Side-chain replacements in a nanobody against a phage portal protein

A tyrosine on a strand of the target, a Paenibacillus phage portal protein or possibly one domain of it, lay among nonpolar helix residues and proline-bearing loops at the nanobody's binding site. All structures and binding outcomes described here were computed, not measured.

Target: MKLYPASIGVVNVEEIKQGIAKRLKELFPAASVYTEQVEQGFTKPAFFVRQTEGAQKHVMNRRYIRTGTFDIAYFPVPGSSQLIRDCETVRDTLYERLELIPWEGHTYRSSGMRYTLADNVLHFYVSFEVHVMRPKEAVPTMRNLVQEEHIRHD

Starting nanobody: QVQLVESGGGSVQAGGSLRLSCAASGNISNILAMGWFRQGPGKEREGVASIITSDGSTYYTDSVKGRFTISQDNAKNTIYLQMNSLKPEDTAMYFCAGTSRILMKPLDPDEYDYWGRGTQVTVSS

Modelled complex:
């Protein structure tokens, strides 16, 4: 049985989202990057980064797997003759450059990527799995049960 | 179509200054970045300075930092290159360029689609 060092890692949706946003701005300086909803029109070309799915699964004892999937929506310049080429460049670059996302001393590894292209919008989906160890609960007597704690879904 | 017209080139002694202008016309609403590139005798074309049209972010090659300044005047659809403290090694044909493509390397000439005819800058020692 192998125990991974990432058992202490805290899956922070905001950290992964901000790490993705930073990578996108570094890769595509002419594009705007949004991580929050915008009430009015936004400048194109643009990326929007949001979490679309999350889950947690108990493995054994205090060990859990927390997963999250992020939608990176790329909105190219409307009517551009470069639209398809730009989407293909973005897609291929994201496949290459999003495998590892560093943020403030942590590194998040992707567990899967896929894309769709519809209505002139590229949706690039990247997923992450993190092993989480819940704190050991204090045991008031020698024969008490090991208490299992559930983490709310993000 | 996009047309780019450079002006302001010429001859100057080392230590002098020149200001280049590049006026853009045509279907310019889709231009994401503009920049200045140069090609000296027997050398490859290299990026000098570029600017992101939407937010004004600027990029410079190391050899011109602190001496050259790129700027834009959106009302005139024009970018400028103020060149101070000129050196003989700055001698080159200077080209204005623009791109409508998603930009990854702001100083890479291969990422730019529209080019002016160039203006000569000569710096004598």
């Amino acid at each position: 049985m192998k125990l991974y060092p990432a058992s202490i890692g805290v899956v922070n949706v905001e950290e992964i989202k901000q790490g993705i946003a930073k990578r996108l701005k570094e890769l595509f300086p002419a594009a705007s990057v949004y991580t929050e909803q915008v009430e009015q029109g936004f400048t194109k070309p643009a990326f929007f980064v949001r979490q679309t799915e999350g889950a947690q699964k108990h493995v054994m004892n205090r060990r859990y797997i927390r997963t999250g999937t992020f939608d990176i929506a790329y909105f190219p310049v409307p009517g551009s003759s470069q639209l398809i080429r730009d989407c293909e460049t973005v897609r291929d670059t994201l496949y290459e450059r999003l495998e590892l996302i560093p943020w403030e001393g942590h590194t998040y590894r992707s567990s899967g990527m896929r894309y769709t292209l519809a209505d002139n919008v590229l949706h690039f989906y990247v997923s992450f799995e993190v092993h989480v160890m819940r704190p050991k609960e204090a045991v008031p007597t020698m024969r008490n049960l090991v208490q299992e704690e559930h983490i709310r879904h993000d | 179509q996009v047309q780019l017209v450079e002006s302001g080139g010429g001859s100057v002694q080392a230590g002098g200054s020149l200001r280049l202008s590049c006026a853009a016309s045509g279907n310019i609403s889709n231009i994401l970045a503009m920049g200045w590139f140069r090609q000296g005798p027997g050398k490859e074309r290299e990026g000098v300075a570029s600017i992101i049209t939407s937010d004004g972010s600027t990029y410079y090659t190391d050899s011109v930092k602190g001496r050259f300044t790129i700027s834009q005047d959106n009302a005139k659809n024009t970018i400028y290159l103020q060149m101070n403290s000129l050196k003989p090694e700055d001698t080159a044909m200077y080209f204005c360029a623009g791109t409508s493509r998603i930009l990854m390397k702001p100083l890479d000439p291969d990422e730019y689609d529209y080019w002016g005819r160039g203006t000569q800058v000569t710096v004598s020692s």

Numbering is sequential along each chain rather than by an antibody convention. Initially, the binder's CDR3 loop placed Ile102 against the target's Tyr74, Phe28, Asp86 and Val90. CDR1 lay along the target's Pro45 and Val77, and CDR2 reached its Ala30. Each mutant was made from, and compared with, the working design, meaning the best one so far.

R101L+I102L, in CDR3, was a much poorer predicted binder. Binder Arg101 had touched target Gln82 near the like-charged Arg85, and Ile102 had added a backbone hydrogen bond to target Asp86 to its nonpolar contacts. The mutant could not be placed reliably, so any relief of charge repulsion went unseen.

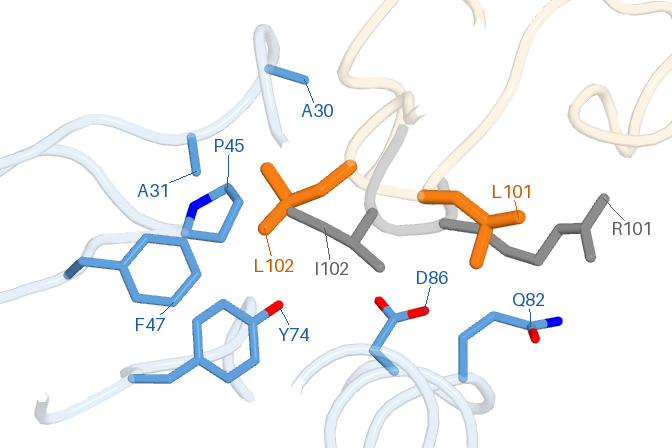
R101L+I102L laid onto the earlier pose near target Tyr74, Gln82 and Asp86, with old side chains gray, new ones orange and target residues blue. Only one of the repeated predictions is pictured each time, with dashes for its possible hydrogen bonds; only those that persist from model to model count as bonds in the text.

P106I, also in CDR3, ranked lower. The binder's proline had rested against target Pro29, and the mutant's position was uncertain. Isoleucine is also nonpolar but lacks the ring that restrains the backbone, which may have mattered in this version of the loop.

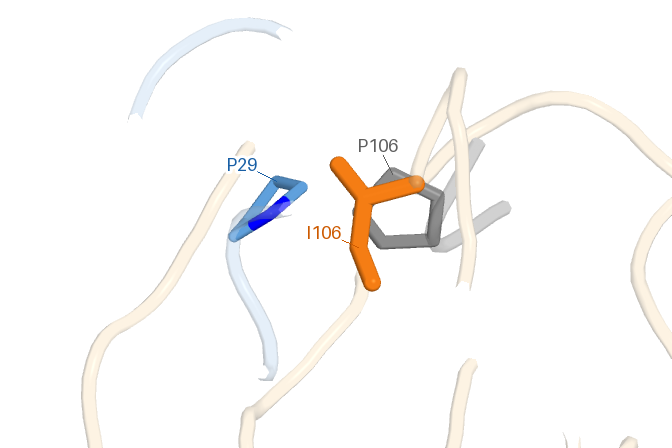
P106I beside target Pro29.

L32M+I102L+L103G gave a large predicted loss. Binder Leu32 had covered target Pro45 and Val77, while Leu103 had grazed the stretch from Leu27 to Ala30. Glycine removes a side chain and loosens the backbone, but with no dependable model, the loss could not be assigned to any one replacement.

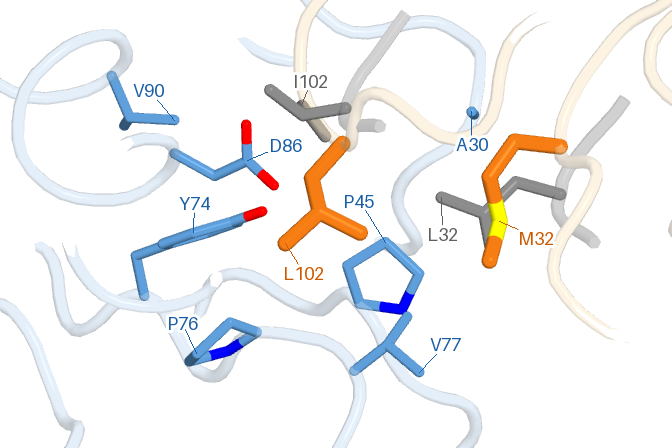
L32M and I102L near target Pro45, Tyr74 and Val77.

D55W, in CDR2, was expected to reduce affinity sharply. The binder's aspartate had only brushed target Lys25, and no clear binding mode emerged. A bulky, neutral ring may suit that charged neighborhood poorly, though so light a contact hardly explained the size of the loss.

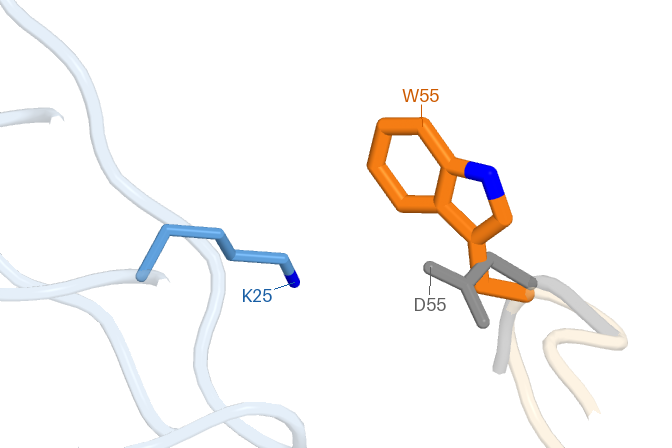
D55W laid onto the earlier pose near target Lys25.

With L32W, in CDR1, the modelled interaction became much weaker. Leucine had fitted against target Pro45 and Val77, whereas the mutant found no convincing placement. Tryptophan is similarly nonpolar, so its bulk was the likelier problem.

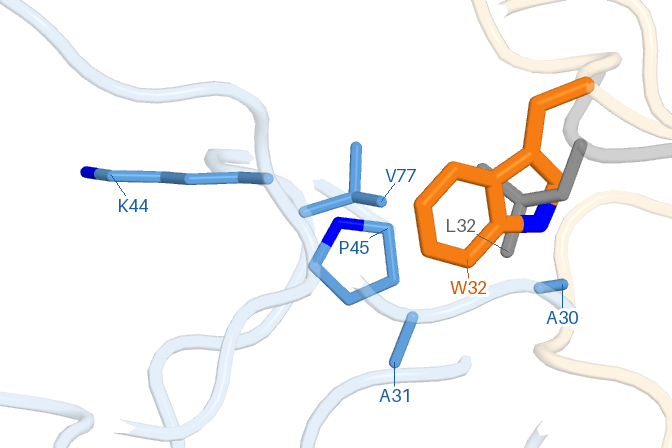
L32W laid onto the earlier pose near target Pro45 and Val77.

I52A+S100T+P106I was a better predicted binder and became the working design. Binder Ala52 still touched target Ala30, Thr100 grazed Asp86, and Ile106 kept the contact with Pro29. Binder Ser54 gained hydrogen bonds to target Ser32 and the Ala30 backbone, CDR1 left Val77 as its Asn30 met target Ser80, and binder Arg101 no longer sat near Arg85. The smaller alanine may have let CDR2 settle closer, but no replacement was isolated as the cause. Since P106I alone had ranked lower, its effect was either outweighed or dependent on the others.

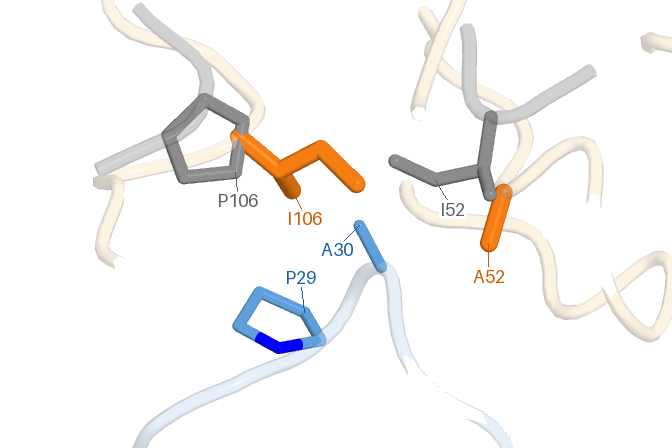
I52A and P106I beside target Ala30 and Pro29.

L32F+A52V ranked far lower. Both replacements enlarged binder side chains already touching the target, at Pro45 and Ala30 respectively. The complex was too uncertain to interpret, although crowding was plausible.

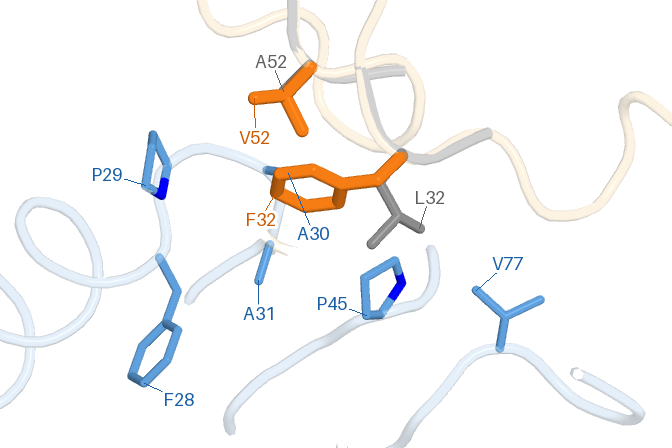
L32F+A52V laid onto the earlier pose near target Ala30 and Pro45.

T99S, in CDR3, produced a large predicted gain and was carried forward. Neither side chain touched the target consistently. However, the backbone of binder Thr100 now hydrogen-bonded to target Gln82, and binder Met104 met Pro29. Binder Asn30 lost its packing with target Ser80, and Ser54 its bonds to target Ser32 and Thr43. Removing a methyl group probably acted indirectly, by letting CDR3 sit differently.

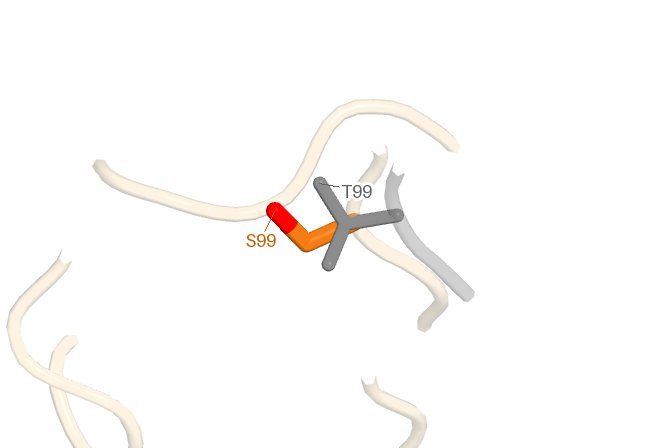
T99S, with no target residue close enough to be drawn.

A52I+I106P+E111D was a far poorer predicted binder, with no trustworthy pose. It restored the binder's original residues facing target Ala30 and Pro29 and shortened a CDR3 glutamate that had no stable contact. The older residues may no longer have suited the revised interface, but their effects were not separated.

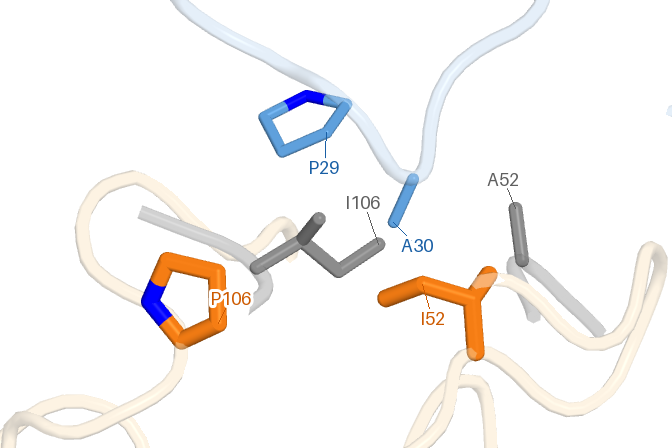
A52I and I106P beside target Ala30 and Pro29.

A52V alone greatly weakened the modelled interaction. Valine still touched target Ala30, but neighboring CDR2 hydrogen bonds disappeared: binder Ser54 to the Ala30 backbone, Ser57 to Lys25, and Tyr59 to the Pro29 backbone. The branched side chain apparently held the loop away from its polar partners.

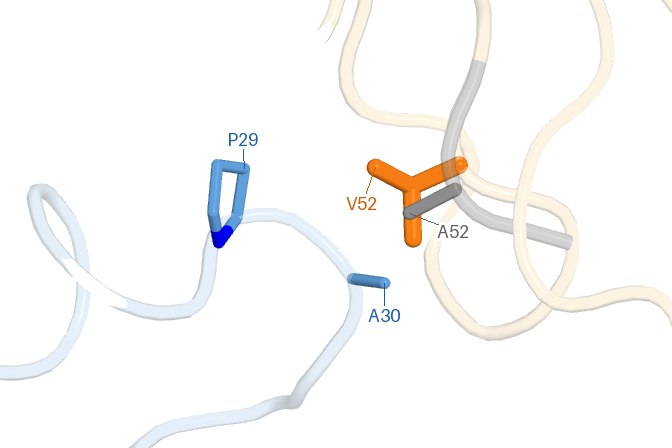
A52V beside target Pro29 and Ala30.

For D55H+I102V+M104W, the predicted loss was large. By then, binder Asp55 had a salt bridge to target Lys25 and a hydrogen bond to Ser32, while Ile102 touched target Pro45, Tyr74, Asp86, Thr89 and Val90. The mutant removed that negative charge, shortened the isoleucine and added bulk beside target Pro29. Its placement was unresolved, and any of these changes could have contributed.

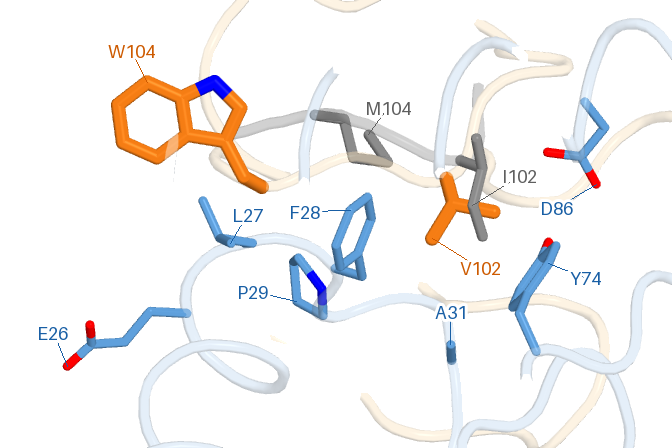
I102V and M104W near target Phe28, Pro29 and Tyr74.

S54N+E111S was expected to enhance affinity and became the working design. Binder Ser54 had hydrogen-bonded to the backbone of target Ala30. The longer asparagine instead bonded to target Ser32 and the Pro45 backbone and lay against Lys44 and Pro45, consistent with an amide's ability to both donate and accept hydrogen bonds. Binder Thr100 gained a backbone bond to target Arg85, while Asp55 and Ser57 lost their bonds to Lys25. Binder Ser111 made no lasting contact, but an indirect contribution could not be excluded.

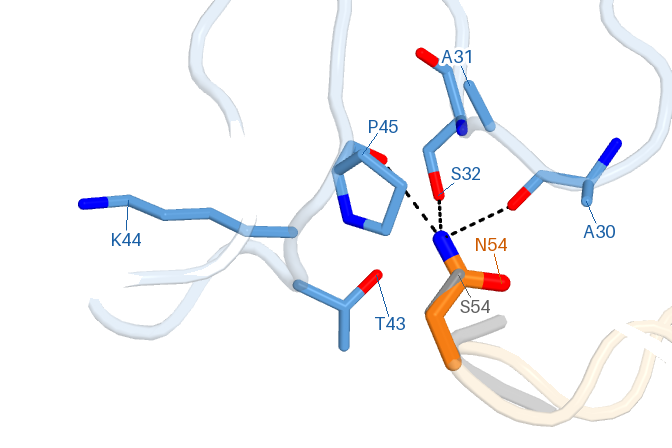
S54N among target Ser32, Lys44 and Pro45.

M104D, in CDR3, ranked far lower and yielded no reliable complex. The binder's methionine had lain against target Pro29, with a backbone-to-backbone hydrogen bond to Leu27. A short, charged aspartate was probably costly to bury against this nonpolar surface.

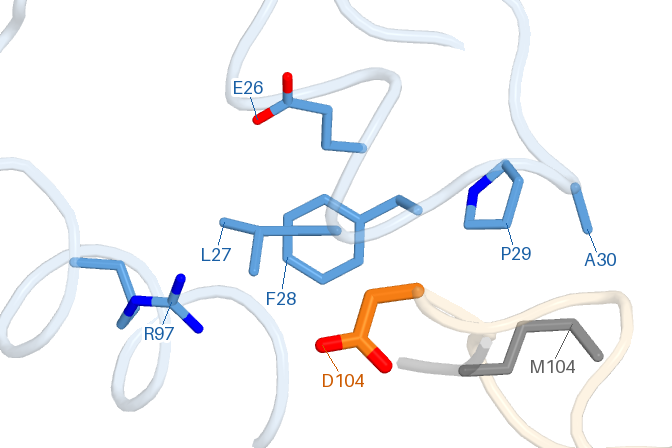
M104D laid onto the earlier pose near target Leu27, Phe28 and Pro29.

S57F, in CDR2, left predicted binding essentially unchanged and was not kept. Phenylalanine, like serine, only skimmed target Lys25, suggesting an edge position with room for a ring but little for it to grip.

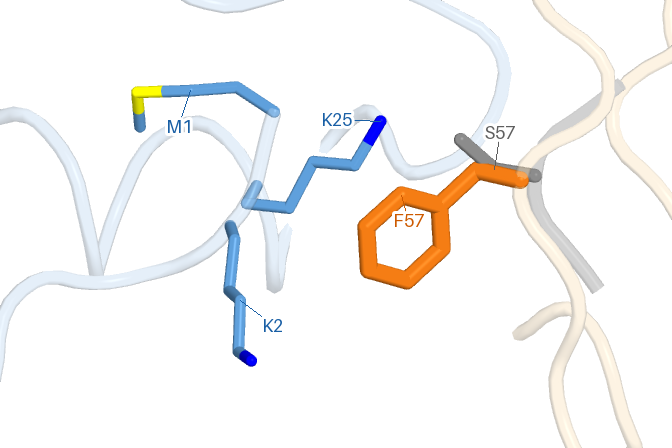
S57F near target Met1, Lys2 and Lys25.

A52D+T100Y was expected to reduce affinity greatly. It put a charge at the binder's close contact with target Ala30 and a large ring where the binder's backbone had bonded to target Gln82 and Arg85. Either could have been disruptive, and the model was too doubtful to tell.

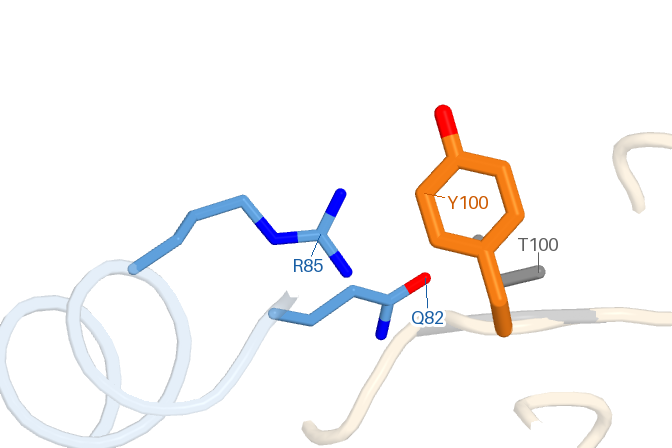
T100Y laid onto the earlier pose near target Gln82 and Arg85.

I102L alone gave a large predicted loss. Leucine kept target Pro45 and Tyr74 and reached Phe28, but lost the helix residues Asp86, Thr89 and Val90. Binder Asn30 also lost its contacts with target Ser80, Ser81 and Gln82, and the restored salt bridge from binder Asp55 to Lys25 did not compensate. Because leucine and isoleucine are isomers, the branching pattern appeared to govern the fit. This replacement may also have contributed to the earlier losses that included it.

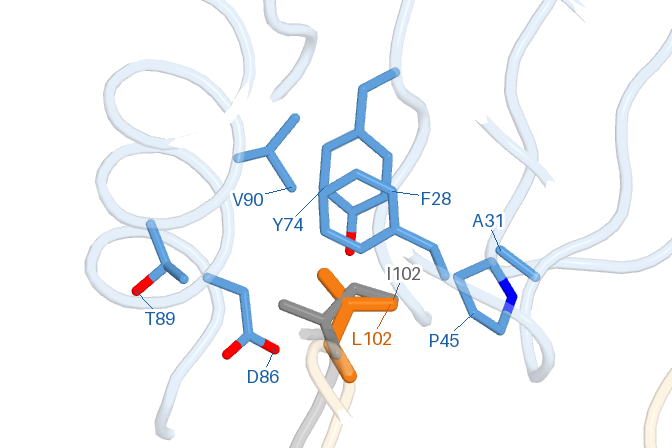
I102L among target Phe28, Pro45, Tyr74, Asp86, Thr89 and Val90.

With N54F+S57Q, the modelled interaction was much weaker. Binder Phe54 still touched target Pro45 but could not reproduce asparagine's hydrogen bonds, and Gln57 merely grazed Lys25. Binder Thr100 lost its backbone bonds to target Gln82 and Arg85, and Asn30 left Gln82. Position 54 was the likelier cause, given that position 57 had tolerated phenylalanine, although neither replacement was tested alone.

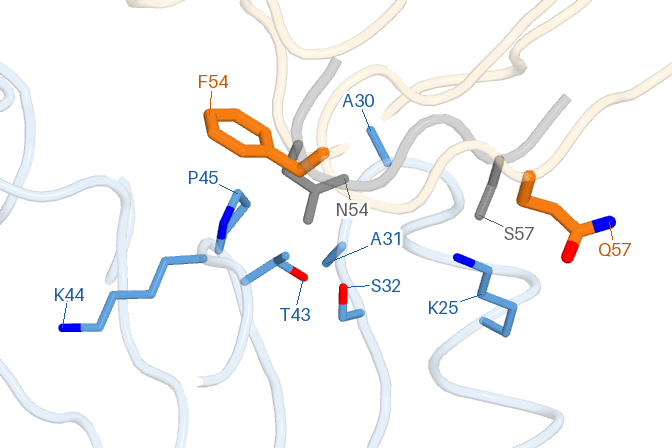
N54F+S57Q near target Lys25, Ser32, Lys44 and Pro45.

The best design overall carried I52A+S54N+T99S+S100T+P106I+E111S. It was a far better predicted binder than the starting nanobody, and its interface was modelled with confidence.

Final nanobody: QVQLVESGGGSVQAGGSLRLSCAASGNISNILAMGWFRQGPGKEREGVASIATNDGSTYYTDSVKGRFTISQDNAKNTIYLQMNSLKPEDTAMYFCAGSTRILMKILDPDSYDYWGRGTQVTVSS

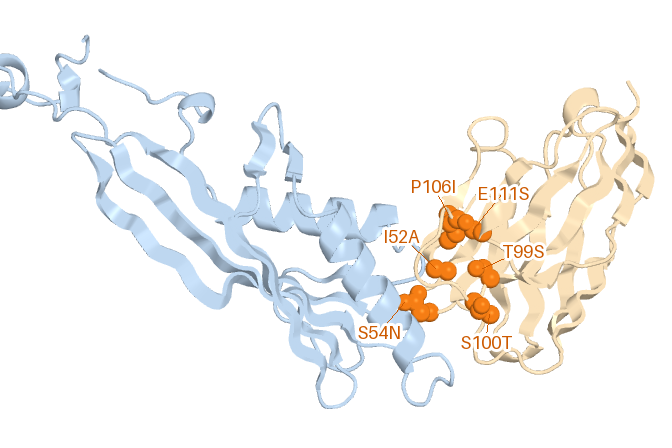
The final complex, with the target pale blue, the binder pale orange and side chains differing from the start as orange spheres.

For this target, the predictions favored a closely fitted nonpolar core: binder Ile102 between the target's Tyr74, Pro45 and the helix bearing Val90, with binder Leu103, Met104 and Ile106 covering target Leu27 to Pro29, and binder Leu32 against Pro45. They also favored small side chains at binder positions 52 and 99, alanine facing target Ala30 and serine apparently shaping CDR3. Hydrogen bonds surrounded this core, from binder Asn54 and Asp55 to target Ser32, Tyr59 to the Pro29 backbone, Asn30 to Ser80 and Ser81, and the Thr100 backbone to Gln82 and Arg85. A salt bridge to target Lys25 appeared dispensable, and binder position 57 tolerated a ring without benefit. The predictions argued against valine at binder position 52, tryptophan at 32 or 55, aspartate at 104, and even the seemingly conservative leucine at 102.